The target is ribosome-binding factor A from Methanomethylovorans, and the binder is a nanobody (VHH).

Target sequence: MSTLSPLYDEKLQQIKAILLETFAGEDVRIIRIDLDKRGYSHNSTEIAIGILSRSQGDRKKLIDSMEKIGKINFPYTMDLIDLSRVSESLRAQLLEDGEVWKDWK

Starting nanobody: EVQLVESGGGLVQAGGSLRLFCAASGFTLGNYERAWLRQAPGKRREWVAYIDTDGRPSYADSVRDRFTISRDNAKNTVSLQMNSLKPEDTAIYFCAADSVIVFWIRNGQLNFEHWGQGTQVTVSS

Computed backbone of the complex, before any changes:
Amino acid sequence: MSTLSPLYDEKLQQIKAILLETFAGEDVRIIRIDLDKRGYSHNSTEIAIGILSRSQGDRKKLIDSMEKIGKINFPYTMDLIDLSRVSESLRAQLLEDGEVWKDWK
Amino acid sequence: EVQLVESGGGLVQAGGSLRLFCAASGFTLGNYERAWLRQAPGKRREWVAYIDTDGRPSYADSVRDRFTISRDNAKNTVSLQMNSLKPEDTAIYFCAADSVIVFWIRNGQLNFEHWGQGTQVTVSS
């Protein structure tokens, strides 16, 4: 977990709150991905969050959450990763040391 | 090199319909997810419709039940059927494509790997 500044932590908590609200009642895991881990490399990413769903195809909640997050005025780049669509080996790698924000029901 | 070209924009009266098309070249297969987004003057770019590689669509609430996204992998095209158009739908419409399973924000806006140049849709009252 990175604690770059009080502003970073504040905005990260706002992002977490939006995701927890949007996926409330859904059977998903929400993971903050440790950017220092090899296996995730997307240019200039400062915040990476993964969503792992038991069912696939509900892109609306993912996109709606990103629209809400985009309205937060913050200076960081962010990725939201659909962990249900990555390879099993990459999924395991990204989950290994990630911070669990929401777990399975 | 990937290129996306939109067409079908224009002027239409409220309540009317338009169909937008997005032709893609430089793709090797239909393994790109495709989207339509729009940007009205002075407003943030917003997503409109999304279609994954399996053909499953998703829509923004503001256009649900009025717009339909479709893809034709054989022709490497995506279309957006827009019915019951309102003045609020006036915007530049962009086609976008992404081969990765990542949604990302840059400069406070949703972003994609590849973008078209946009086509203007104007809905008069």

Numbering runs sequentially along each chain and follows no antibody scheme. The site on the target combines a helix spanning R59 to K71, a strand from M78 to D82, and nearby R85. It mixes nonpolar side chains, including L62, I63, M66 and I69, with charged ones such as R59, K60 and D79. In the starting design, the binder's CDR3 loop pairs with the strand through backbone hydrogen bonds and rests side chains against the helix, while CDR1, CDR2 and the framework add further contacts.

All structures and binding outcomes here are computed predictions, and none comes from an experiment. Each candidate is made from, and compared with, the best design so far, called the parent.

## Candidate 1: I105W

I105 in CDR3 touches target M66 and I69, and its backbone pairs with that of target M78. With tryptophan here, the candidate underperforms in silico. It cannot be placed reliably on the target, so its contacts are unknown. The double ring may be too bulky for the space between helix and strand.

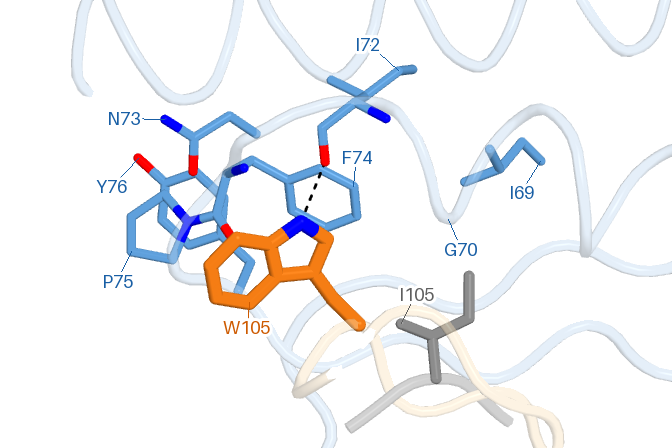
Close-up of I105W with target I69, G70, F74 and Y76, with the old side chain in gray, the new one in orange and target residues in blue. The close-ups each come from a single predicted structure, whose polar contacts are dashed; only those that persist from model to model count as bonds in the text.

## Candidate 2: I105Y

The same isoleucine, lying against target M66 and I69, becomes tyrosine. Predicted binding is about the same, and the parent stays. Y105 keeps the old contacts, reaches target G70, F74 and M78, and hydrogen-bonds to the M66 backbone. Losses elsewhere, including the salt bridge from binder D61 to target K60, may cancel these gains.

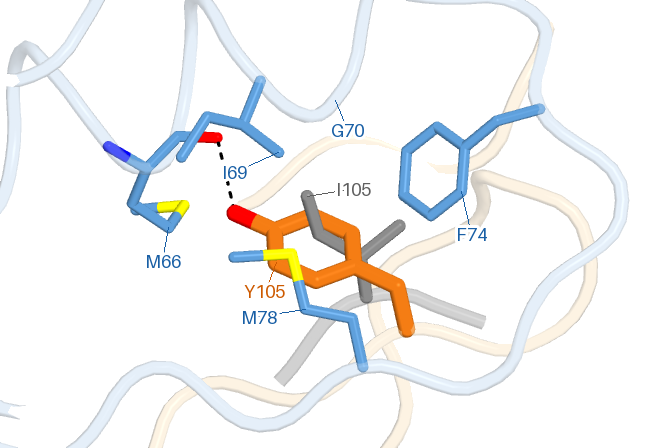
I105Y with target M66, I69, G70, F74 and M78.

## Candidate 3: D52Y

Tyrosine replaces D52, a CDR2 residue that forms a salt bridge with target R85. The result is expected to be a weaker binder. Its bound arrangement is uncertain, but a large neutral ring cannot supply the charge that paired with the arginine, which plausibly accounts for the decline.

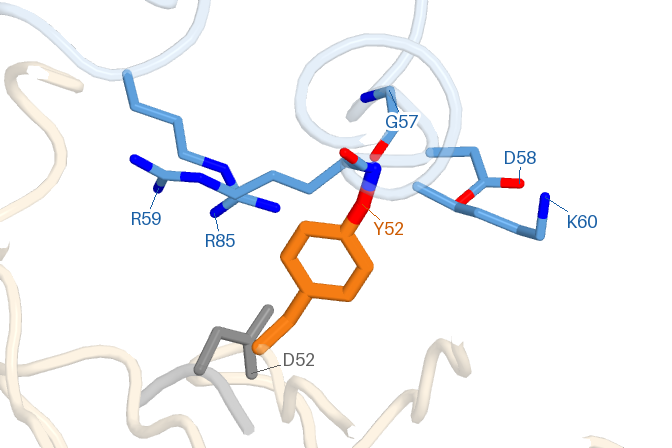
D52Y beside target G57, D58, R59, K60 and R85.

## Candidate 4: L110F

L110, late in CDR3, rests against target M66 and is changed to phenylalanine. The modelled interface deteriorates, and no dependable placement emerges. Both residues are hydrophobic, so the size or rigidity of the ring is the likelier problem.

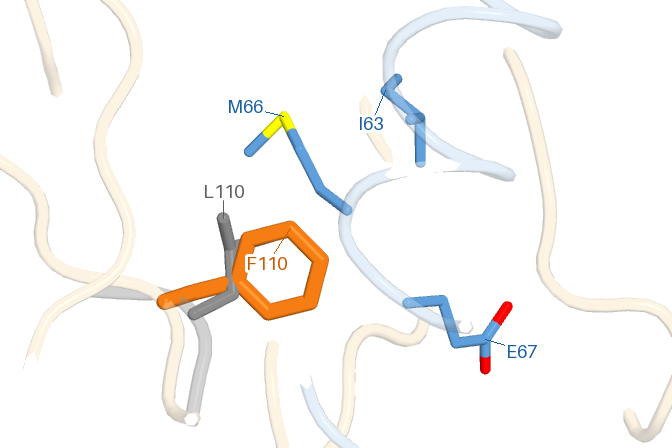
L110F near target I63, M66 and E67.

## Candidate 5: F103Q

F103 in CDR3 lies against target R59, L62, I63 and M66, and pairs with the backbone of L80. Glutamine in its place underperforms in silico, leaving the starting design as the parent. The geometry of this complex is unresolved. A polar amide is probably a poor substitute for a ring covering a largely nonpolar face of the helix.

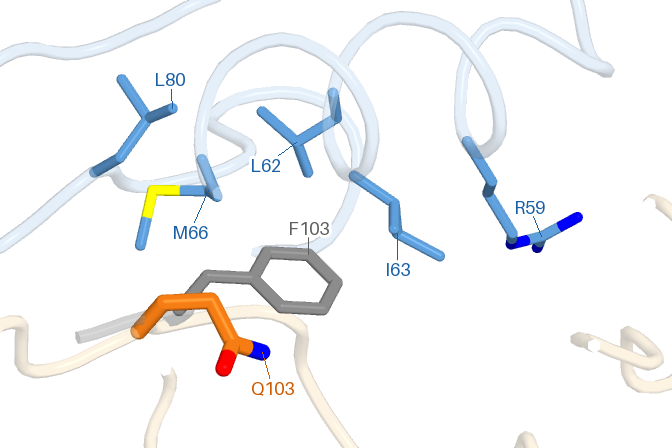
F103Q among target R59, L62, I63, M66 and L80.

## Candidate 6: I105L

Leucine replaces its isomer I105, moving the branch point of the side chain that meets target M66 and I69. The modelled interface improves, and I105L is carried forward. L105 retains those contacts and the backbone bond to target M78, and adds G70. Farther away, binder W47 gains a hydrogen bond to target D64, while binder Y50 loses one to target R59. Since the volume is unchanged, a better match in shape is the likely reason.

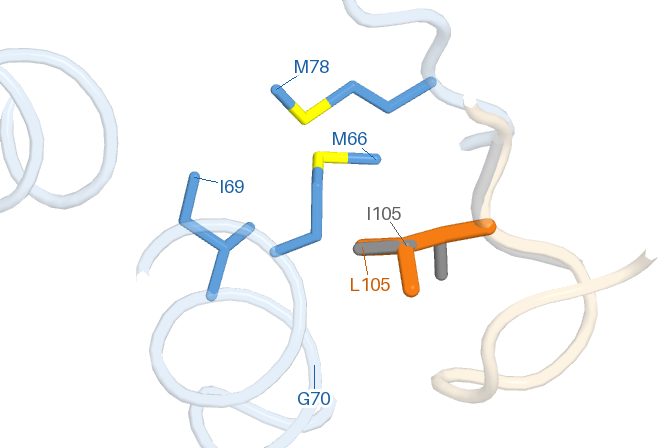
I105L with target M66, I69, G70 and M78.

## Candidate 7: W104R

W104 in CDR3, which leans on target H42 and D79, becomes arginine. This candidate is expected to be a much stronger binder and becomes the parent, now W104R/I105L.

R104 only grazes target M66, M78 and D79. Binder L105 gains packing against target M78, binder R56 no longer sits close to the like charge of target R85, and binder V102 loses contact with target Y40 and H42. A positive charge near acidic D79 may help, but no salt bridge to it from R104 appears here, and the contacts do not explain so large a gain.

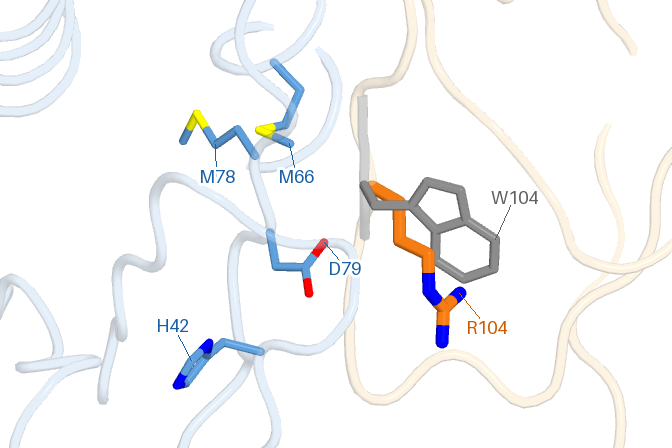
W104R alongside target H42, M66, M78 and D79.

## Candidate 8: R34V

R34 in CDR1 has no consistent contact with the target and is mutated to valine. The candidate performs on a par with the parent in silico and is not kept. V34 makes no lasting contact either, which fits a position outside the interface.

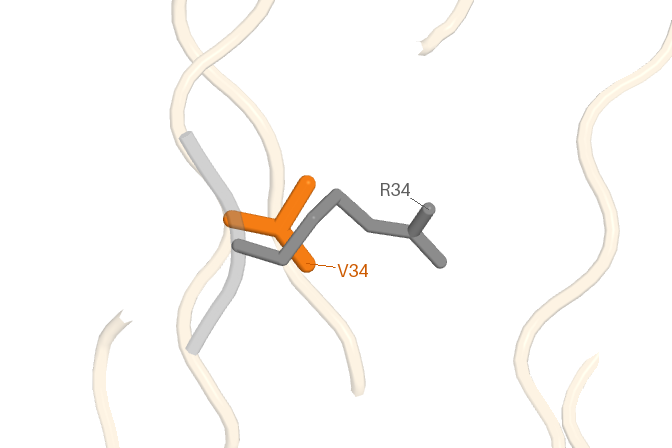
Close-up of R34V, with no target residue near enough to be drawn.

## Candidate 9: S58E

In the current parent, S58 of CDR2 hydrogen-bonds to the backbone of target R59 and touches K60. With glutamate substituted, the modelled interface deteriorates sharply. E58 still touches K60, but gives up the hydrogen bond and brings a negative charge close to target D58. Binder R106 also loses its hold on target T77, M78 and D79. The missing bond and the repulsion probably compound each other.

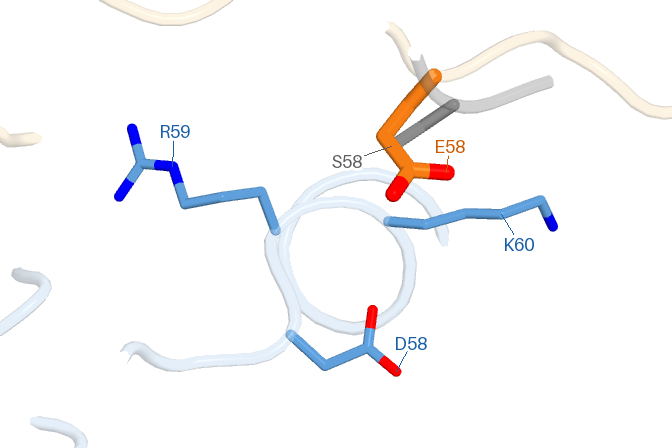
Binder mutation S58E facing target D58, R59 and K60.

## Candidate 10: G108T

Threonine adds a side chain at G108, a CDR3 residue that just brushes target G70. The modelled interface is about as good as before, so the parent keeps glycine. T108 contacts target G70 and N73, but this extra surface appears too peripheral to matter.

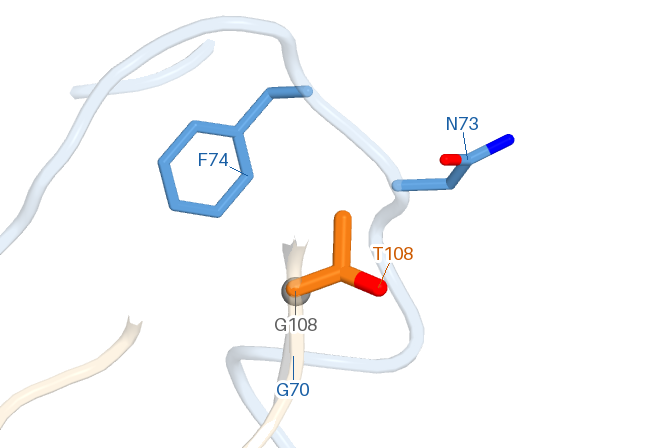
G108T next to target G70, N73 and F74.

## Candidate 11: L110F

Phenylalanine again replaces L110, this time in the W104R/I105L parent, where the leucine touches target M66 and E67. The candidate underperforms in silico. F110 keeps both partners and adds target I63, but binder L105 loses its packing against target G70 and M78, and binder E46 comes near the like charge of target E67. The ring may win its extra contact by disturbing the fit around it.

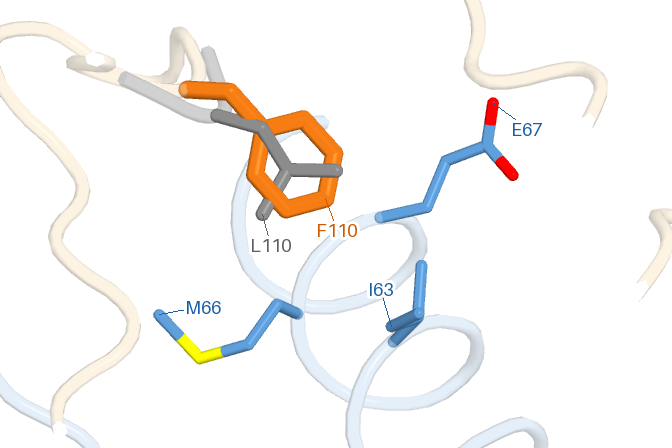
L110F shown with target I63, M66 and E67.

## Candidate 12: S58T

Threonine adds a methyl group to binder S58, which bonds to the backbone of target R59 and touches K60. This variant is expected to be a weaker binder. T58 stays against K60 but lacks the hydrogen bond, despite retaining a hydroxyl. The branch may prevent the hydroxyl from lining up. Both replacements for serine lose this bond, which suggests that it matters.

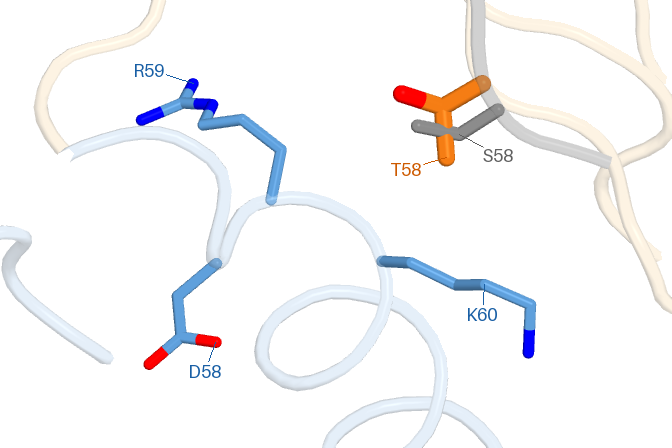
Binder mutation S58T beside target D58, R59 and K60.

## Candidate 13: L110M

Flexible, unbranched methionine takes the place of L110, next to target M66 and E67. The modelled interface deteriorates. M110 keeps M66 but trades E67 for target I63, and binder R56 again approaches target R85. Like phenylalanine, methionine reaches farther without benefit, so the compact branched shape of leucine seems to fit better.

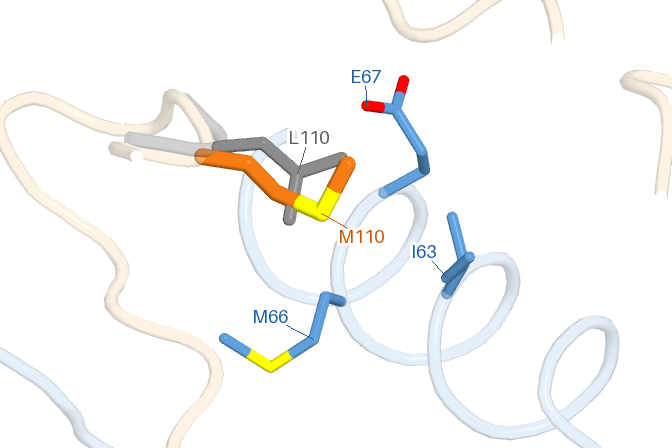
L110M with target I63, M66 and E67.

## Candidate 14: R104Y

R104, only lightly in touch with target M66, M78 and D79, becomes tyrosine. In silico, the candidate underperforms the parent. Y104 lies against D79, as tryptophan did. Both aromatic residues fare worse than arginine despite closer packing, hinting that charge or flexibility counts for more beside this aspartate.

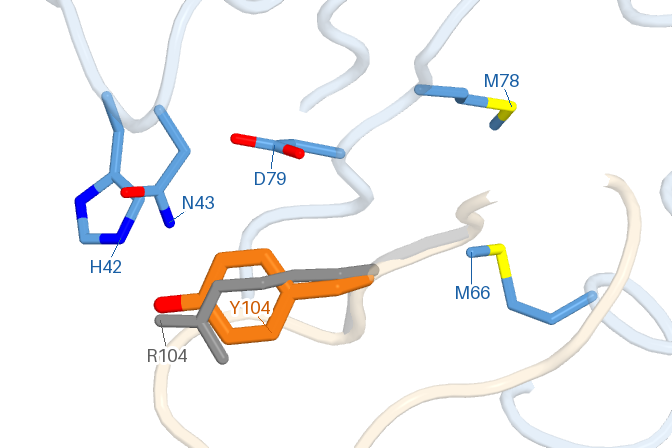
R104Y among target H42, N43, M66, M78 and D79.

## Candidate 15: L105V

Valine shortens L105, which spans target M66, I69, G70 and M78. A much weaker binder is expected. V105 preserves the backbone bond to M78, but its side chain reaches only M66, and binder W47 loses its hydrogen bond to target D64. Valine probably leaves the hydrophobic pocket underfilled, a loss that backbone pairing does not cover.

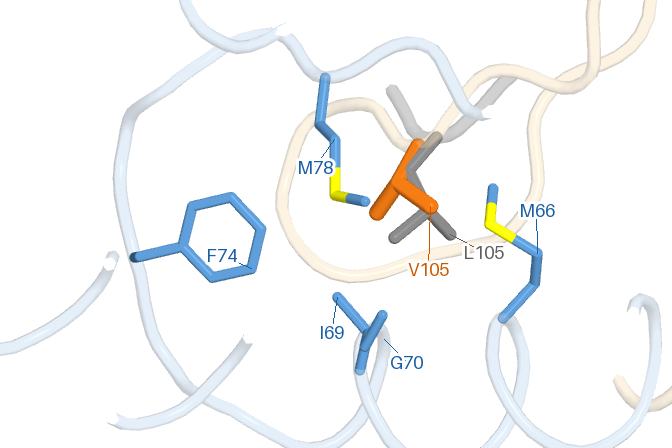
L105V with target M66, I69, G70, F74 and M78.

## Candidate 16: G108D

G108, in glancing contact with target G70, is changed to aspartate. Predicted binding holds roughly level, and the mutation is not carried forward. D108 settles against G70, while binder L105 exchanges packing with target M78 for F74. As with threonine, the position seems exposed enough to accept a small polar group without profiting from it.

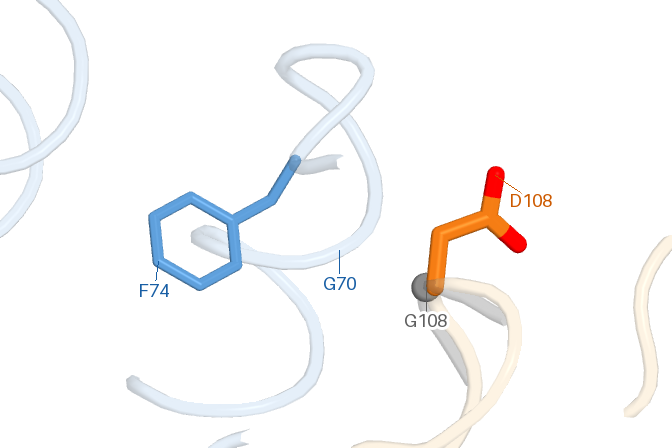
G108D near target G70 and F74.

## Candidate 17: L105D

Aspartate puts a negative charge at L105, amid target M66, I69, G70 and M78. The candidate underperforms by a wide margin in silico. There is no trustworthy bound structure from which to read contacts. Burying a carboxylate among nonpolar groups would strip away its water without offering a partner, a likely source of the penalty.

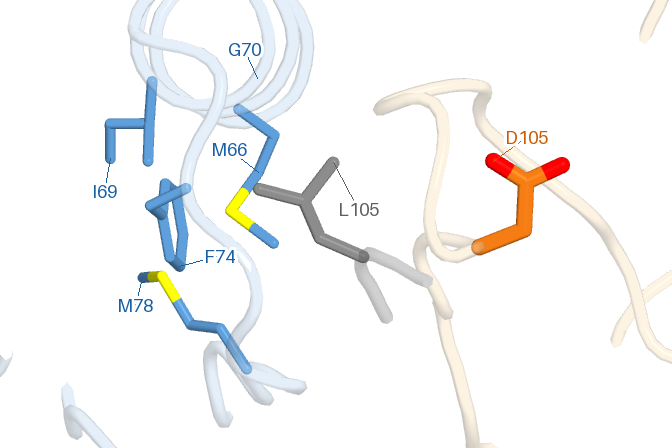
L105D laid onto the parent's pose, with target M66, I69, G70, F74 and M78.

## Candidate 18: F103I

Isoleucine replaces F103, whose ring meets target R59, L62, I63 and M66. The modelled interface deteriorates. I103 touches the same residues and keeps the backbone bond to target L80, so its own contacts do not explain the result. Binder R106, however, lets go of target T77, M78 and D79. Taken with the glutamine result, this suggests that the ring's shape matters as well as its hydrophobicity.

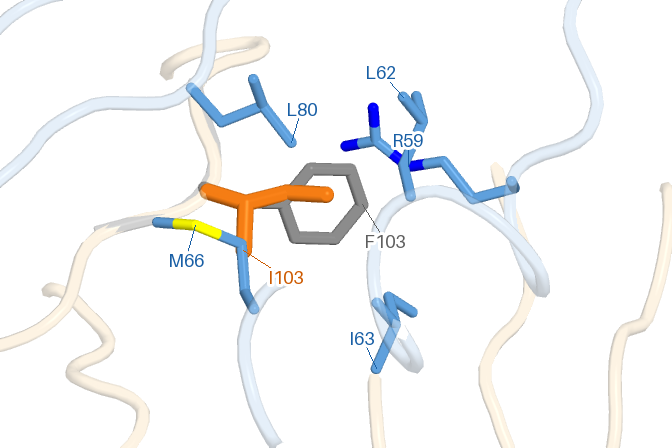
F103I against target R59, L62, I63, M66 and L80.

## Candidate 19: V100G

Glycine removes the side chain of V100, a CDR3 residue that only skims target R59 and R85. The candidate greatly outperforms the parent in silico, and V100G is kept. The backbone of G100 now hydrogen-bonds to target R59. Binder R104 forms a salt bridge with target D79 and binder R56 meets target D58, although binder F103 loses target I63. Glycine's small size and backbone freedom may let the loop settle more closely against the target.

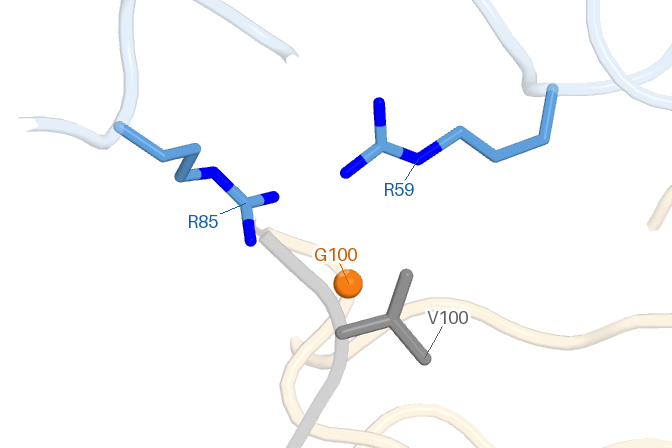
V100G with target R59 and R85.

## Final design

The best design of the series is candidate 19, V100G/W104R/I105L. It is expected to be a much stronger binder than the starting nanobody, and its interface is predicted with confidence.

Final nanobody: EVQLVESGGGLVQAGGSLRLFCAASGFTLGNYERAWLRQAPGKRREWVAYIDTDGRPSYADSVRDRFTISRDNAKNTVSLQMNSLKPEDTAIYFCAADSGIVFRLRNGQLNFEHWGQGTQVTVSS

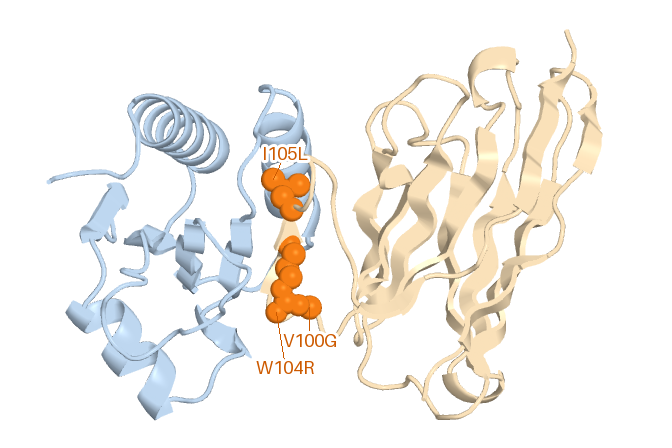
The whole final complex, with the target in pale blue, the binder in pale orange and the side chains that differ from the start as orange spheres.

## What the predictions favor

The predictions favor a CDR3 that runs along the target's strand, with binder I101, F103 and L105 pairing backbone to backbone with target D82, L80 and M78. The side chains at 103 and 105 anchor it to the helix. Position 103 does best with phenylalanine, and 105 with leucine, which fits among target M66, I69, G70 and M78. Between them, arginine at 104 suits acidic target D79. Glycine is favored at 100, where the backbone meets target R59, and leucine at 110, against target M66 and E67.

Outside CDR3, the preference is for serine at 58, able to bond to the backbone of target R59, and for aspartate over tyrosine at 52. Binder E33 pairs with target R59 and R85, binder D61 pairs with target K60, and binder W47 and Y50 cover the helix, though no candidate tests these positions. The mutations tried at binder positions 34 and 108 make little difference.

The predictions argue against aspartate, valine or tryptophan at 105, aromatic rings at 104, loss of the ring at 103, longer side chains at 110, and a branched or, above all, acidic residue at 58. Added contacts alone are a poor guide on this target, where the favored residues appear to be those that fit their own site while letting the rest of the loop stay seated.